Designing a nanobody against a DUF448 domain-containing protein

The starting design was a nanobody of 114 residues, and it had no reliably predicted position on its target, a DUF448 domain-containing protein from Actinomycetota. Every structure and binding outcome described here was computed, and none was measured.

Target sequence: MDRPARIDFLAVIPVRTCIGCRRPAAKPDLVRLVWDTAAGAVRVDRRQVLPGRGCYLHPGCGAAVVKRRAVGRALRRVVDGEQVATLLAAEGLT

Starting nanobody: QVQLVESGGGLVQAGGSLRLSCAASGSIPRIFRMGWYRQAPGKQRELVAAITSSGTINYADSVKGRFTLSRDNAKNTVYLQMNSLKPEDTAVYYCNVLTVRPYWGQGTQVTVSS

In silico complex, binder last:
Amino acid sequence: MDRPARIDFLAVIPVRTCIGCRRPAAKPDLVRLVWDTAAGAVRVDRRQVLPGRGCYLHPGCGAAVVKRRAVGRALRRVVDGEQVATLLAAEGLT
Amino acid sequence: QVQLVESGGGLVQAGGSLRLSCAASGSIPRIFRMGWYRQAPGKQRELVAAITSSGTINYADSVKGRFTLSRDNAKNTVYLQMNSLKPEDTAVYYCNVLTVRPYWGQGTQVTVSS
């Protein structure tokens, strides 16, 4: 309070929960996954701009996400677990 | 790069049959799913039939018992046998190949006249 108040541009950082470790983090520190309805598949949304239901993980939490089958649960969709595991590995998230 | 070659569409009378084919070629990464979607005018694109790498086949309820999906893994090709066609089957049919990302064909028109 004695310094400039937590100013809107400094104090307003969205927080999301990583689906791998289940800890909160600043949204920019996480990678977003979304359901691509047209393709019936999970996509990585690094710019965090794609429409639809999404979920978030730390870049290093992909192995936990795969083991826990967290993506399908978070997106409320039946997902191909092997496609998700391969996608996360290819994106350097495991 | 994956290239998809679709064939087999056309005009057919109700009750008739058509067979669609889609071959994937080029630098093909691991394929997790192959199949067909369709889009009728004014409607959203919908799954028709798809086969996963494990061999599981999923059909839309509206085509079960009439359409049969089969696969030739050696040629990375899927076939859709469409029997007992109805006017509501009229749509553009799109081949879909899912690697870590989806690939789509340009679509082939199927028109079923009454």
């Amino acid at each position: 309070m004695d310094r400039p108040a937590r100013i809107d541009f400094l104090a307003v950082i969205p927080v999301r929960t990583c689906i791998g470790c289940r800890r909160p983090a600043a949204k920019p520190d996480l990678v977003r996954l979304v359901w691509d309805t047209a393709a019936g598949a999970v996509r990585v949304d690094r710019r965090q701009v794609l429409p639809g239901r999404g979920c978030y993980l730390h870049p290093g939490c992909g192995a936990a996400v795969v083991k826990r089958r967290a993506v399908g649960r978070a997106l409320r969709r039946v997902v191909d677990g092997e496609q998700v595991a391969t996608l996360l590995a290819a994106e350097g998230l495991t | 790069q994956v290239q998809l070659v679709e064939s087999g569409g056309g005009l057919v009378q109700a009750g008739g049959s058509l067979r669609l084919s889609c071959a994937a070629s080029g630098s093909i990464p691991r394929i997790f799913r192959m199949g067909w979607y369709r889009q009728a005018p004014g409607k959203q694109r919908e799954l028709v039939a798809a086969i996963t790498s494990s061999g599981t086949i999923n059909y839309a309820d509206s085509v079960k018992g009439r359409f049969t999906l089969s696969r030739d893994n050696a040629k990375n090709t899927v076939y859709l046998q469409m029997n007992s066609l109805k006017p509501e089957d009229t749509a553009v049919y799109y081949c879909n190949v899912l690697t870590v990302r989806p690939y789509w064909g340009q679509g082939t028109q199927v028109t079923v006249s009454s």

Residues are numbered sequentially along each chain, without an antibody numbering scheme. Each mutant was made from the best design so far, called the parent, and compared with it. All replacements were in the nanobody, whose three binding loops are CDR1, CDR2 and CDR3.

1. P102->L, in CDR3, raised computed binding. With proline there, the nanobody had no well-defined position, whereas the leucine settled against the target's A39 and A41. Small alanine side chains leave room for a nonpolar partner, and replacing the rigid proline may also have let the loop adjust. This mutant became the parent.

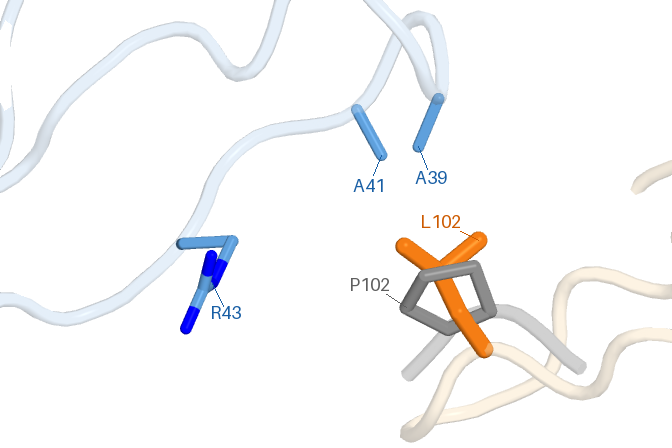
P102->L beside target A39, A41 and R43, with the old side chain in gray, the new one in orange and target residues in blue. In every panel, a dashed line is a polar contact in that particular model; the text goes by what most predictions agree on, which may be fewer bonds.

2. With S53->K in CDR2, the nanobody was more likely to bind, by the model. The serine had only grazed the target's D80, while the lysine formed salt bridges with D80 and E82. A long side chain ending in a positive charge suits such an acidic patch, which probably explains the gain. K53 was carried forward.

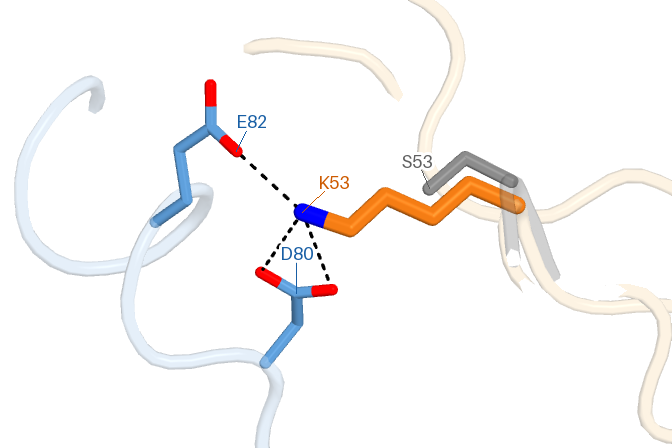
S53->K with target D80 and E82.

3. K53->I in CDR2 and V100->P in CDR3 together sent predicted affinity sharply down. The model could no longer place the nanobody with confidence. Isoleucine had no charge to offer the target's D80 and E82, and proline may have distorted the loop where the valine had rested on target T86. Either could have been responsible, and the parent was kept.

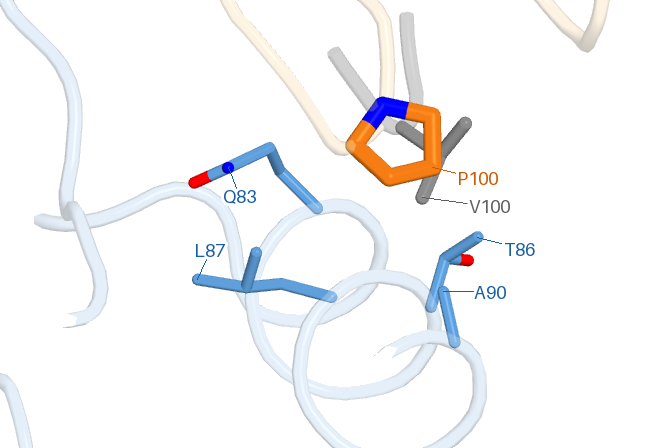
V100->P with target Q83, T86, L87 and A90.

4. V100->Y on its own was expected to hurt binding. The valine had touched the target's T86, whereas the tyrosine spread over T86, L87 and A90, and its backbone made a hydrogen bond to target Q83. Meanwhile the nanobody's neighboring T99 lost its own backbone hydrogen bond to Q83. The bulky ring may have shifted the loop at a cost greater than the extra contact was worth. Valine stayed.

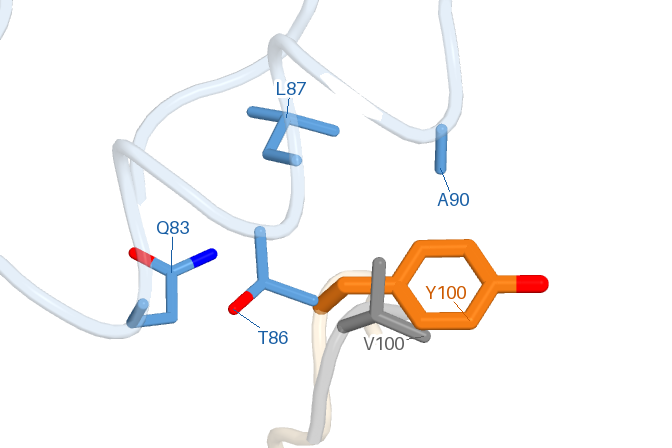
V100->Y against target Q83, T86, L87 and A90.

5. The CDR3 pair V100->T and L102->M made the nanobody much less likely to bind, by the model. No dependable complex emerged. Threonine added a hydroxyl where the valine had met target T86, and methionine put a more flexible chain where the leucine had covered target A39 and A41. Both replacements were chemically mild, and the contacts did not explain so large a drop. Neither was retained.

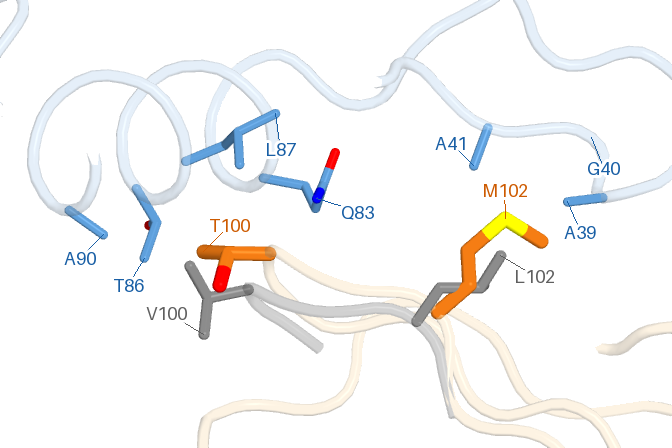
L102->M and V100->T, laid onto the parent's pose, near target A39, A41, Q83, T86 and L87.

6. Computed binding went up with R30->K in CDR1 and R101->Y in CDR3. The lysine did what the arginine had done, lying against the target's E82 and forming a salt bridge with it. At position 101, arginine had made no consistent contact, but tyrosine leaned on target L87 and hydrogen-bonded to E91. A ring with a polar tip fits a helix surface that offers a leucine near an acid. The new contacts pointed to the tyrosine, although it was not tested alone. Both replacements entered the parent.

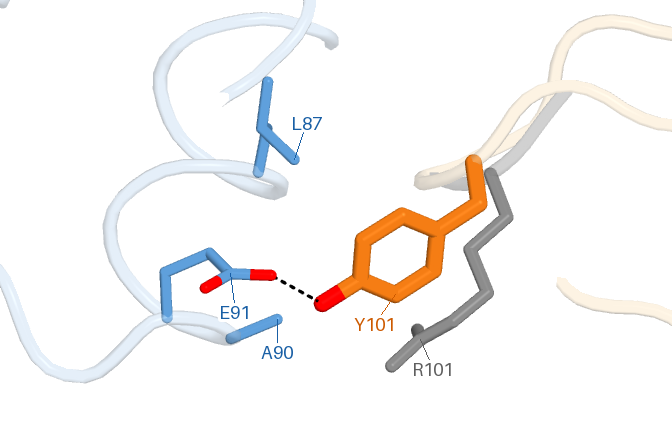
R101->Y with target L87, A90 and E91.

7. Combining K53->N with Y101->H brought a large fall in predicted affinity. The neutral asparagine gave up the salt bridges to the target's D80 and E82 and only brushed D80. The histidine made slight contact with target E91, without the tyrosine's hydrogen bond or its contact with L87. The nanobody's F32 also came away from target D80. Because both sites lost contacts at once, the cost could not be divided between them, and the parent stood.

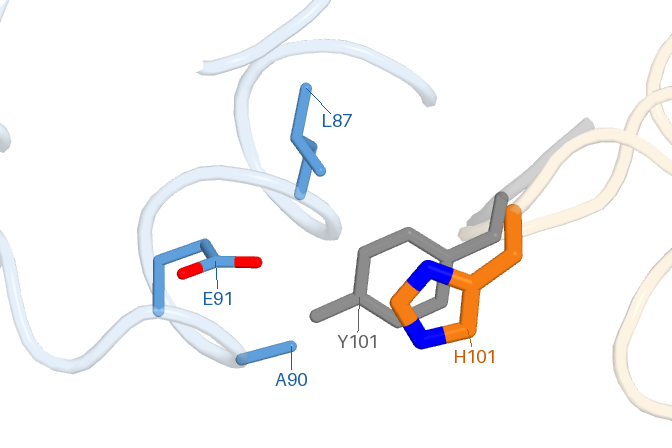
Y101->H beside target L87, A90 and E91.

8. K30->N, made alone in CDR1, was expected to hurt binding badly. The lysine had formed a salt bridge with the target's E82, which the shorter, uncharged asparagine scarcely reached. Elsewhere, the nanobody's K53 lost its salt bridge to target D80, and its T99 lost the backbone hydrogen bond to target Q83. New contacts from nanobody L98 and L102 to target A41 and R43, respectively, did not compensate. Since arginine and lysine had both paired with E82, a long, positive side chain seemed to be what mattered. K30 was kept.

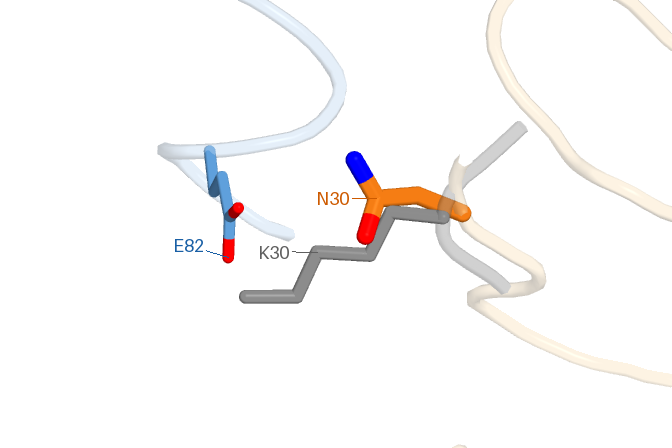
K30->N next to target E82.

9. After F32->L in CDR1, computed binding dropped steeply. The phenylalanine had lain across the target's D80, E82 and Q83, and with leucine the predicted arrangement became uncertain. Even charged and polar residues have nonpolar stretches of side chain on which a flat ring can rest. The smaller, branched leucine probably covered that surface less well, and it was discarded.

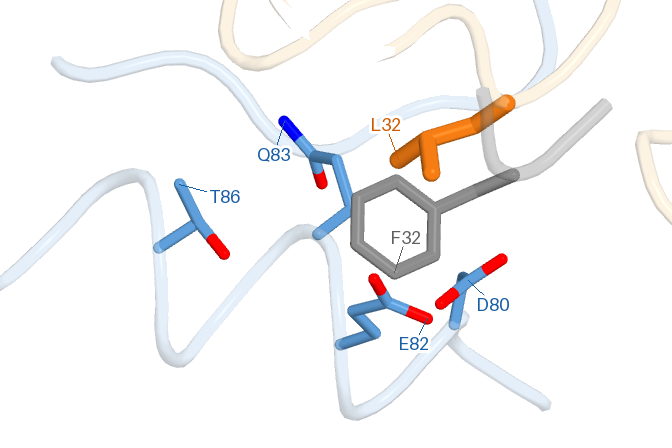
F32->L with target D80, E82, Q83 and T86.

10. The mutant carrying F32->I and L102->F was far less likely to bind, by the model. It had no trustworthy position on the target. Isoleucine removed the ring from target D80, E82 and Q83, while phenylalanine added bulk over target A39 and A41. The preceding mutant suggested that losing F32 could have been enough, so little was learned about a ring at position 102. The parent was unchanged.

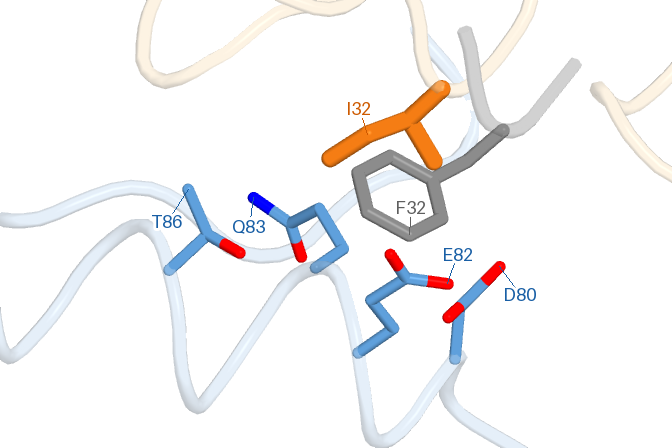
F32->I facing target D80, E82, Q83 and T86.

11. Predicted affinity fell heavily with R33->Y in CDR1 and Y101->E in CDR3. The model found no convincing placement. The arginine had hydrogen-bonded to the backbone of the target's A39 and G40, which the stiffer tyrosine may have been unable to reproduce. Glutamate removed the ring that met target L87 and would have brought a negative charge near target E91. Both explanations were plausible, and both replacements were dropped.

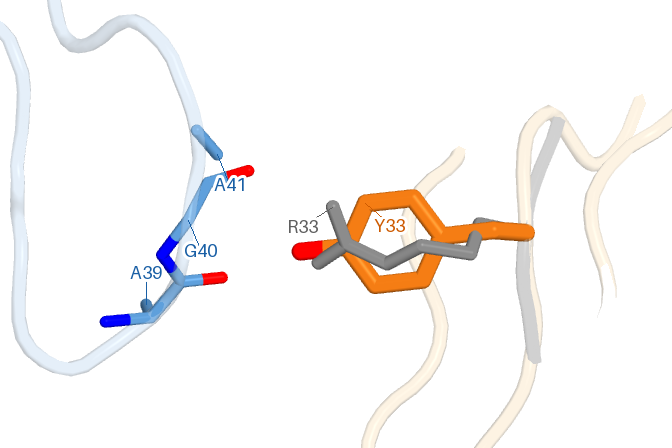
R33->Y, laid onto the parent's pose, beside target A39, G40 and A41.

12. N96->H and L98->N, both in CDR3, were expected to hurt binding severely. The original asparagine had only skimmed the target's A39, the leucine had rested against target Q83, and the mutant could not be positioned reliably. Making position 98 polar may have removed useful packing, or the histidine ring may have fitted poorly at 96. The parent remained in place.

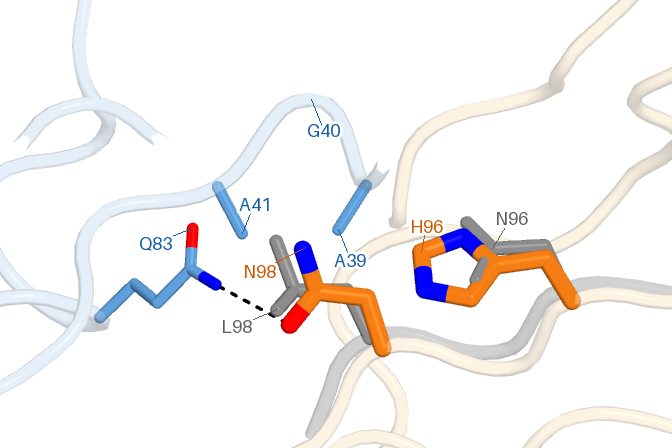
L98->N and N96->H with target A39, G40, A41 and Q83.

13. F32->A by itself caused computed binding to go down sharply. No clear binding arrangement survived. Alanine left only a methyl group where the nanobody's ring had spanned the target's D80, E82 and Q83. Together with the leucine result, this suggested that the site needed the phenylalanine's size and shape as well as its nonpolar character. F32 stayed.

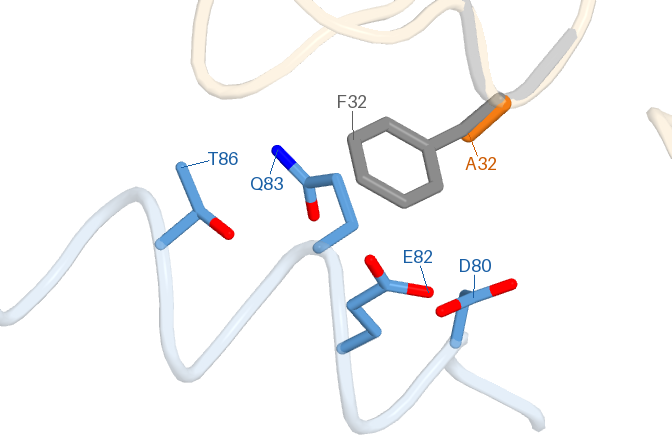
F32->A, laid onto the parent's pose, near target D80, E82, Q83 and T86.

14. Pairing F32->W with K53->I left the nanobody much less likely to bind, by the model. The tryptophan kept the contacts with the target's D80, E82 and Q83, reached T86 and added a hydrogen bond to D80. The isoleucine, however, lost the salt bridges and hardly touched D80, and the nanobody's K30 no longer lay against target E82. The missing charge may have outweighed the ring's gains, though tryptophan could also have disturbed its neighbors. Neither replacement was adopted.

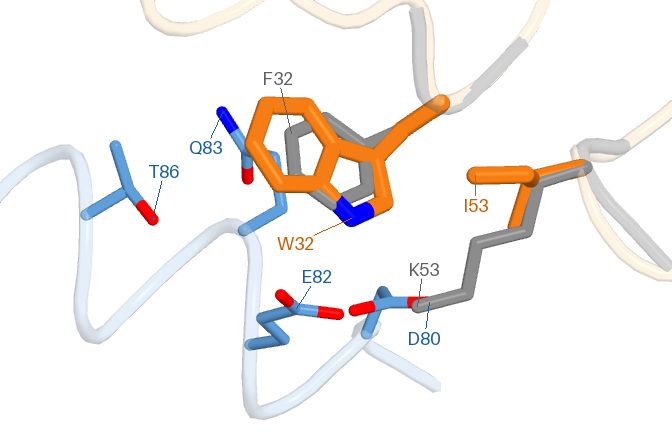
F32->W and K53->I with target D80, E82, Q83 and T86.

15. With V100->M alone, predicted affinity fell a long way. In this parent the valine touched the target's T86 and L87, and its backbone hydrogen-bonded to target Q83. Methionine kept all of that and reached target A90, while nanobody L98 and L102 picked up target A41 and R43. But the nanobody's T99 lost its backbone hydrogen bond to Q83, as it had with tyrosine at 100. Larger side chains here seemed to push the loop out of its preferred position, so valine was retained.

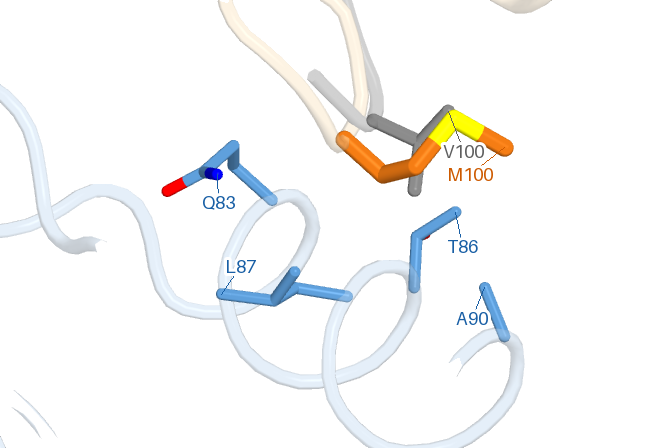
V100->M against target Q83, T86, L87 and A90.

16. K53->T together with Y101->R was expected to do substantial harm to binding. Threonine made no lasting contact where lysine had paired with the target's D80 and E82, and the nanobody's F32 lost touch with D80. Arginine formed a salt bridge with target E91 but gave up the tyrosine's contact with L87. The new charge pair did not rescue the mutant, which also reversed part of an earlier improvement. The parent was kept.

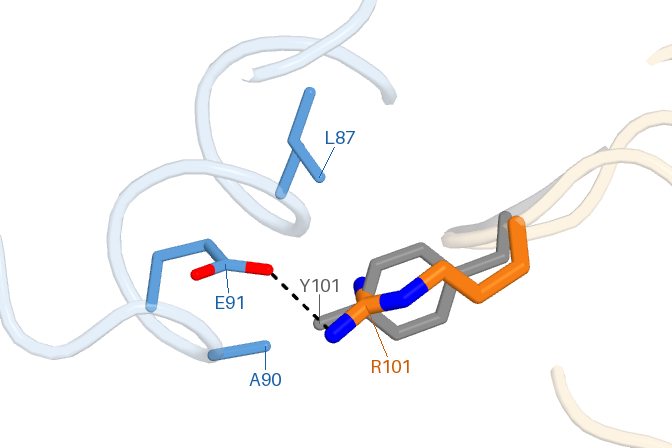
Y101->R with target L87, A90 and E91.

17. Computed binding went far down with F32->Y and L98->A. The model gave no secure position for this mutant. Tyrosine kept the ring but added a hydroxyl near the target's acidic D80 and E82, while alanine removed most of the side chain that had met target Q83. The pairing left open whether the hydroxyl, the lost packing or both did the damage. Neither went forward.

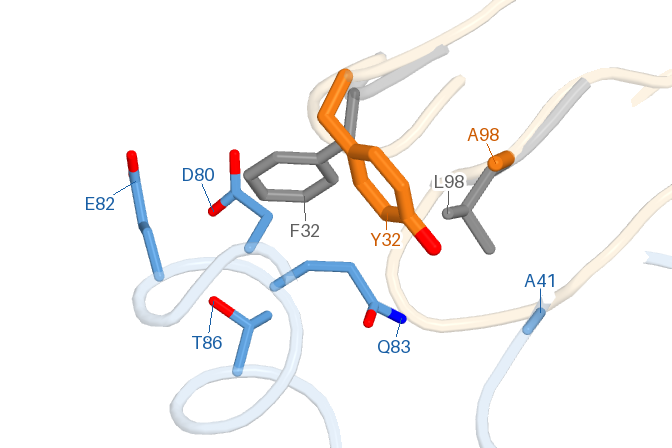
F32->Y and L98->A, laid onto the parent's pose, among target A41, D80, E82, Q83 and T86.

18. V100->A and L102->Y, both in CDR3, raised predicted affinity. Alanine kept the backbone hydrogen bond to the target's Q83 and the contact with T86, giving up only L87. Tyrosine covered target A39 and A41 as leucine had, extended to D36 and R43, and hydrogen-bonded to D36. The nanobody's F32 also traded target D80 for T86. A ring with a hydroxyl appeared well matched to alanines bordered by charged residues, and the small alanine may have eased the loop's fit, but their shares were not separated. This mutant became the parent.

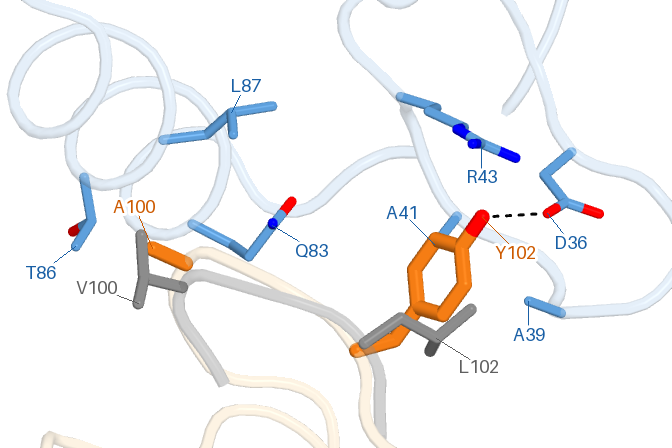
L102->Y and V100->A with target D36, A39, A41, R43, Q83, T86 and L87.

19. With N96->Q and Y101->H, the nanobody was more likely to bind, by the model. Glutamine, longer than asparagine by a methylene group, turned a glancing contact into a hydrogen bond with the backbone of the target's A39. Histidine lost the contact that tyrosine by now made with target A90, but still met L87 and hydrogen-bonded to E91. The same histidine had made little contact in mutant 7, where K53 was missing, so its fit seemed to depend on the surrounding residues. The glutamine's bond was a plausible, though not isolated, source of the gain. Both replacements were kept.

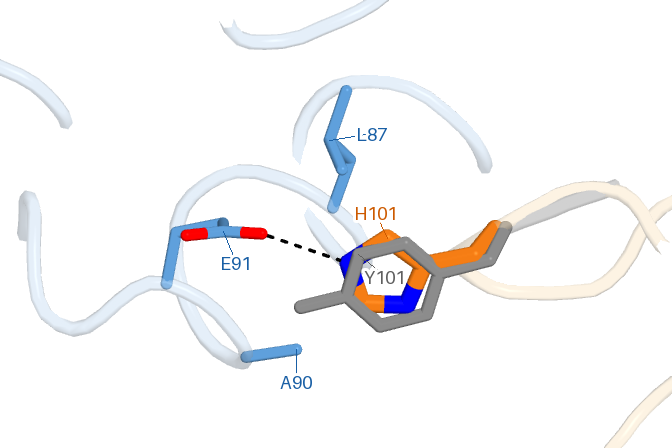
Y101->H alongside target L87, A90 and E91.

Mutant 19 was the best design overall. It differed from the start by R30->K, S53->K, N96->Q, V100->A, R101->H and P102->Y. Its predicted binding was far better than that of the starting design, and its interface was modelled with confidence.

Final nanobody: QVQLVESGGGLVQAGGSLRLSCAASGSIPKIFRMGWYRQAPGKQRELVAAITKSGTINYADSVKGRFTLSRDNAKNTVYLQMNSLKPEDTAVYYCQVLTAHYYWGQGTQVTVSS

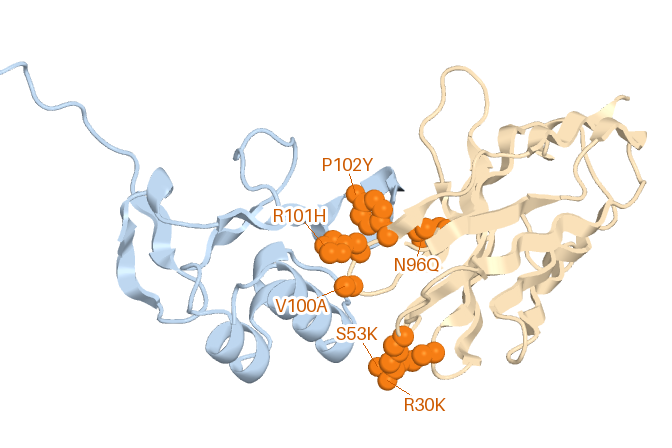
The whole final complex, with the target in pale blue, the nanobody in pale orange and the side chains that differ from the start as orange spheres.

At the target's acidic D80 and E82, the predictions favored long, positive side chains: lysine at nanobody position 53, and lysine or arginine at 30. Between these charges and CDR3, they favored phenylalanine at nanobody position 32, resting on target E82, Q83 and T86.

Along the target helix from Q83 to E91, the favored binder had leucine at 98, backbone hydrogen bonds from 99 and 100 to Q83, and a small alanine or valine at 100. At 101 it had a polar ring, tyrosine or histidine, able to meet both target L87 and E91.

Around the target's A39 and G40, the predictions favored hydrogen bonds to the backbone, supplied by nanobody R33, Q96 and framework Y37, with framework W104 also lying against A39. Tyrosine at nanobody position 102 extended this patch to target D36, A41 and R43.

The predictions argued against shrinking the nanobody's F32, enlarging position 100, or putting a short neutral residue at 30. Every mutant that gave up K53, R33 or L98 also fared much worse, although each carried a second replacement. Extra contacts did not improve predicted binding when they came at the expense of the salt bridges or of the bond between nanobody T99 and target Q83.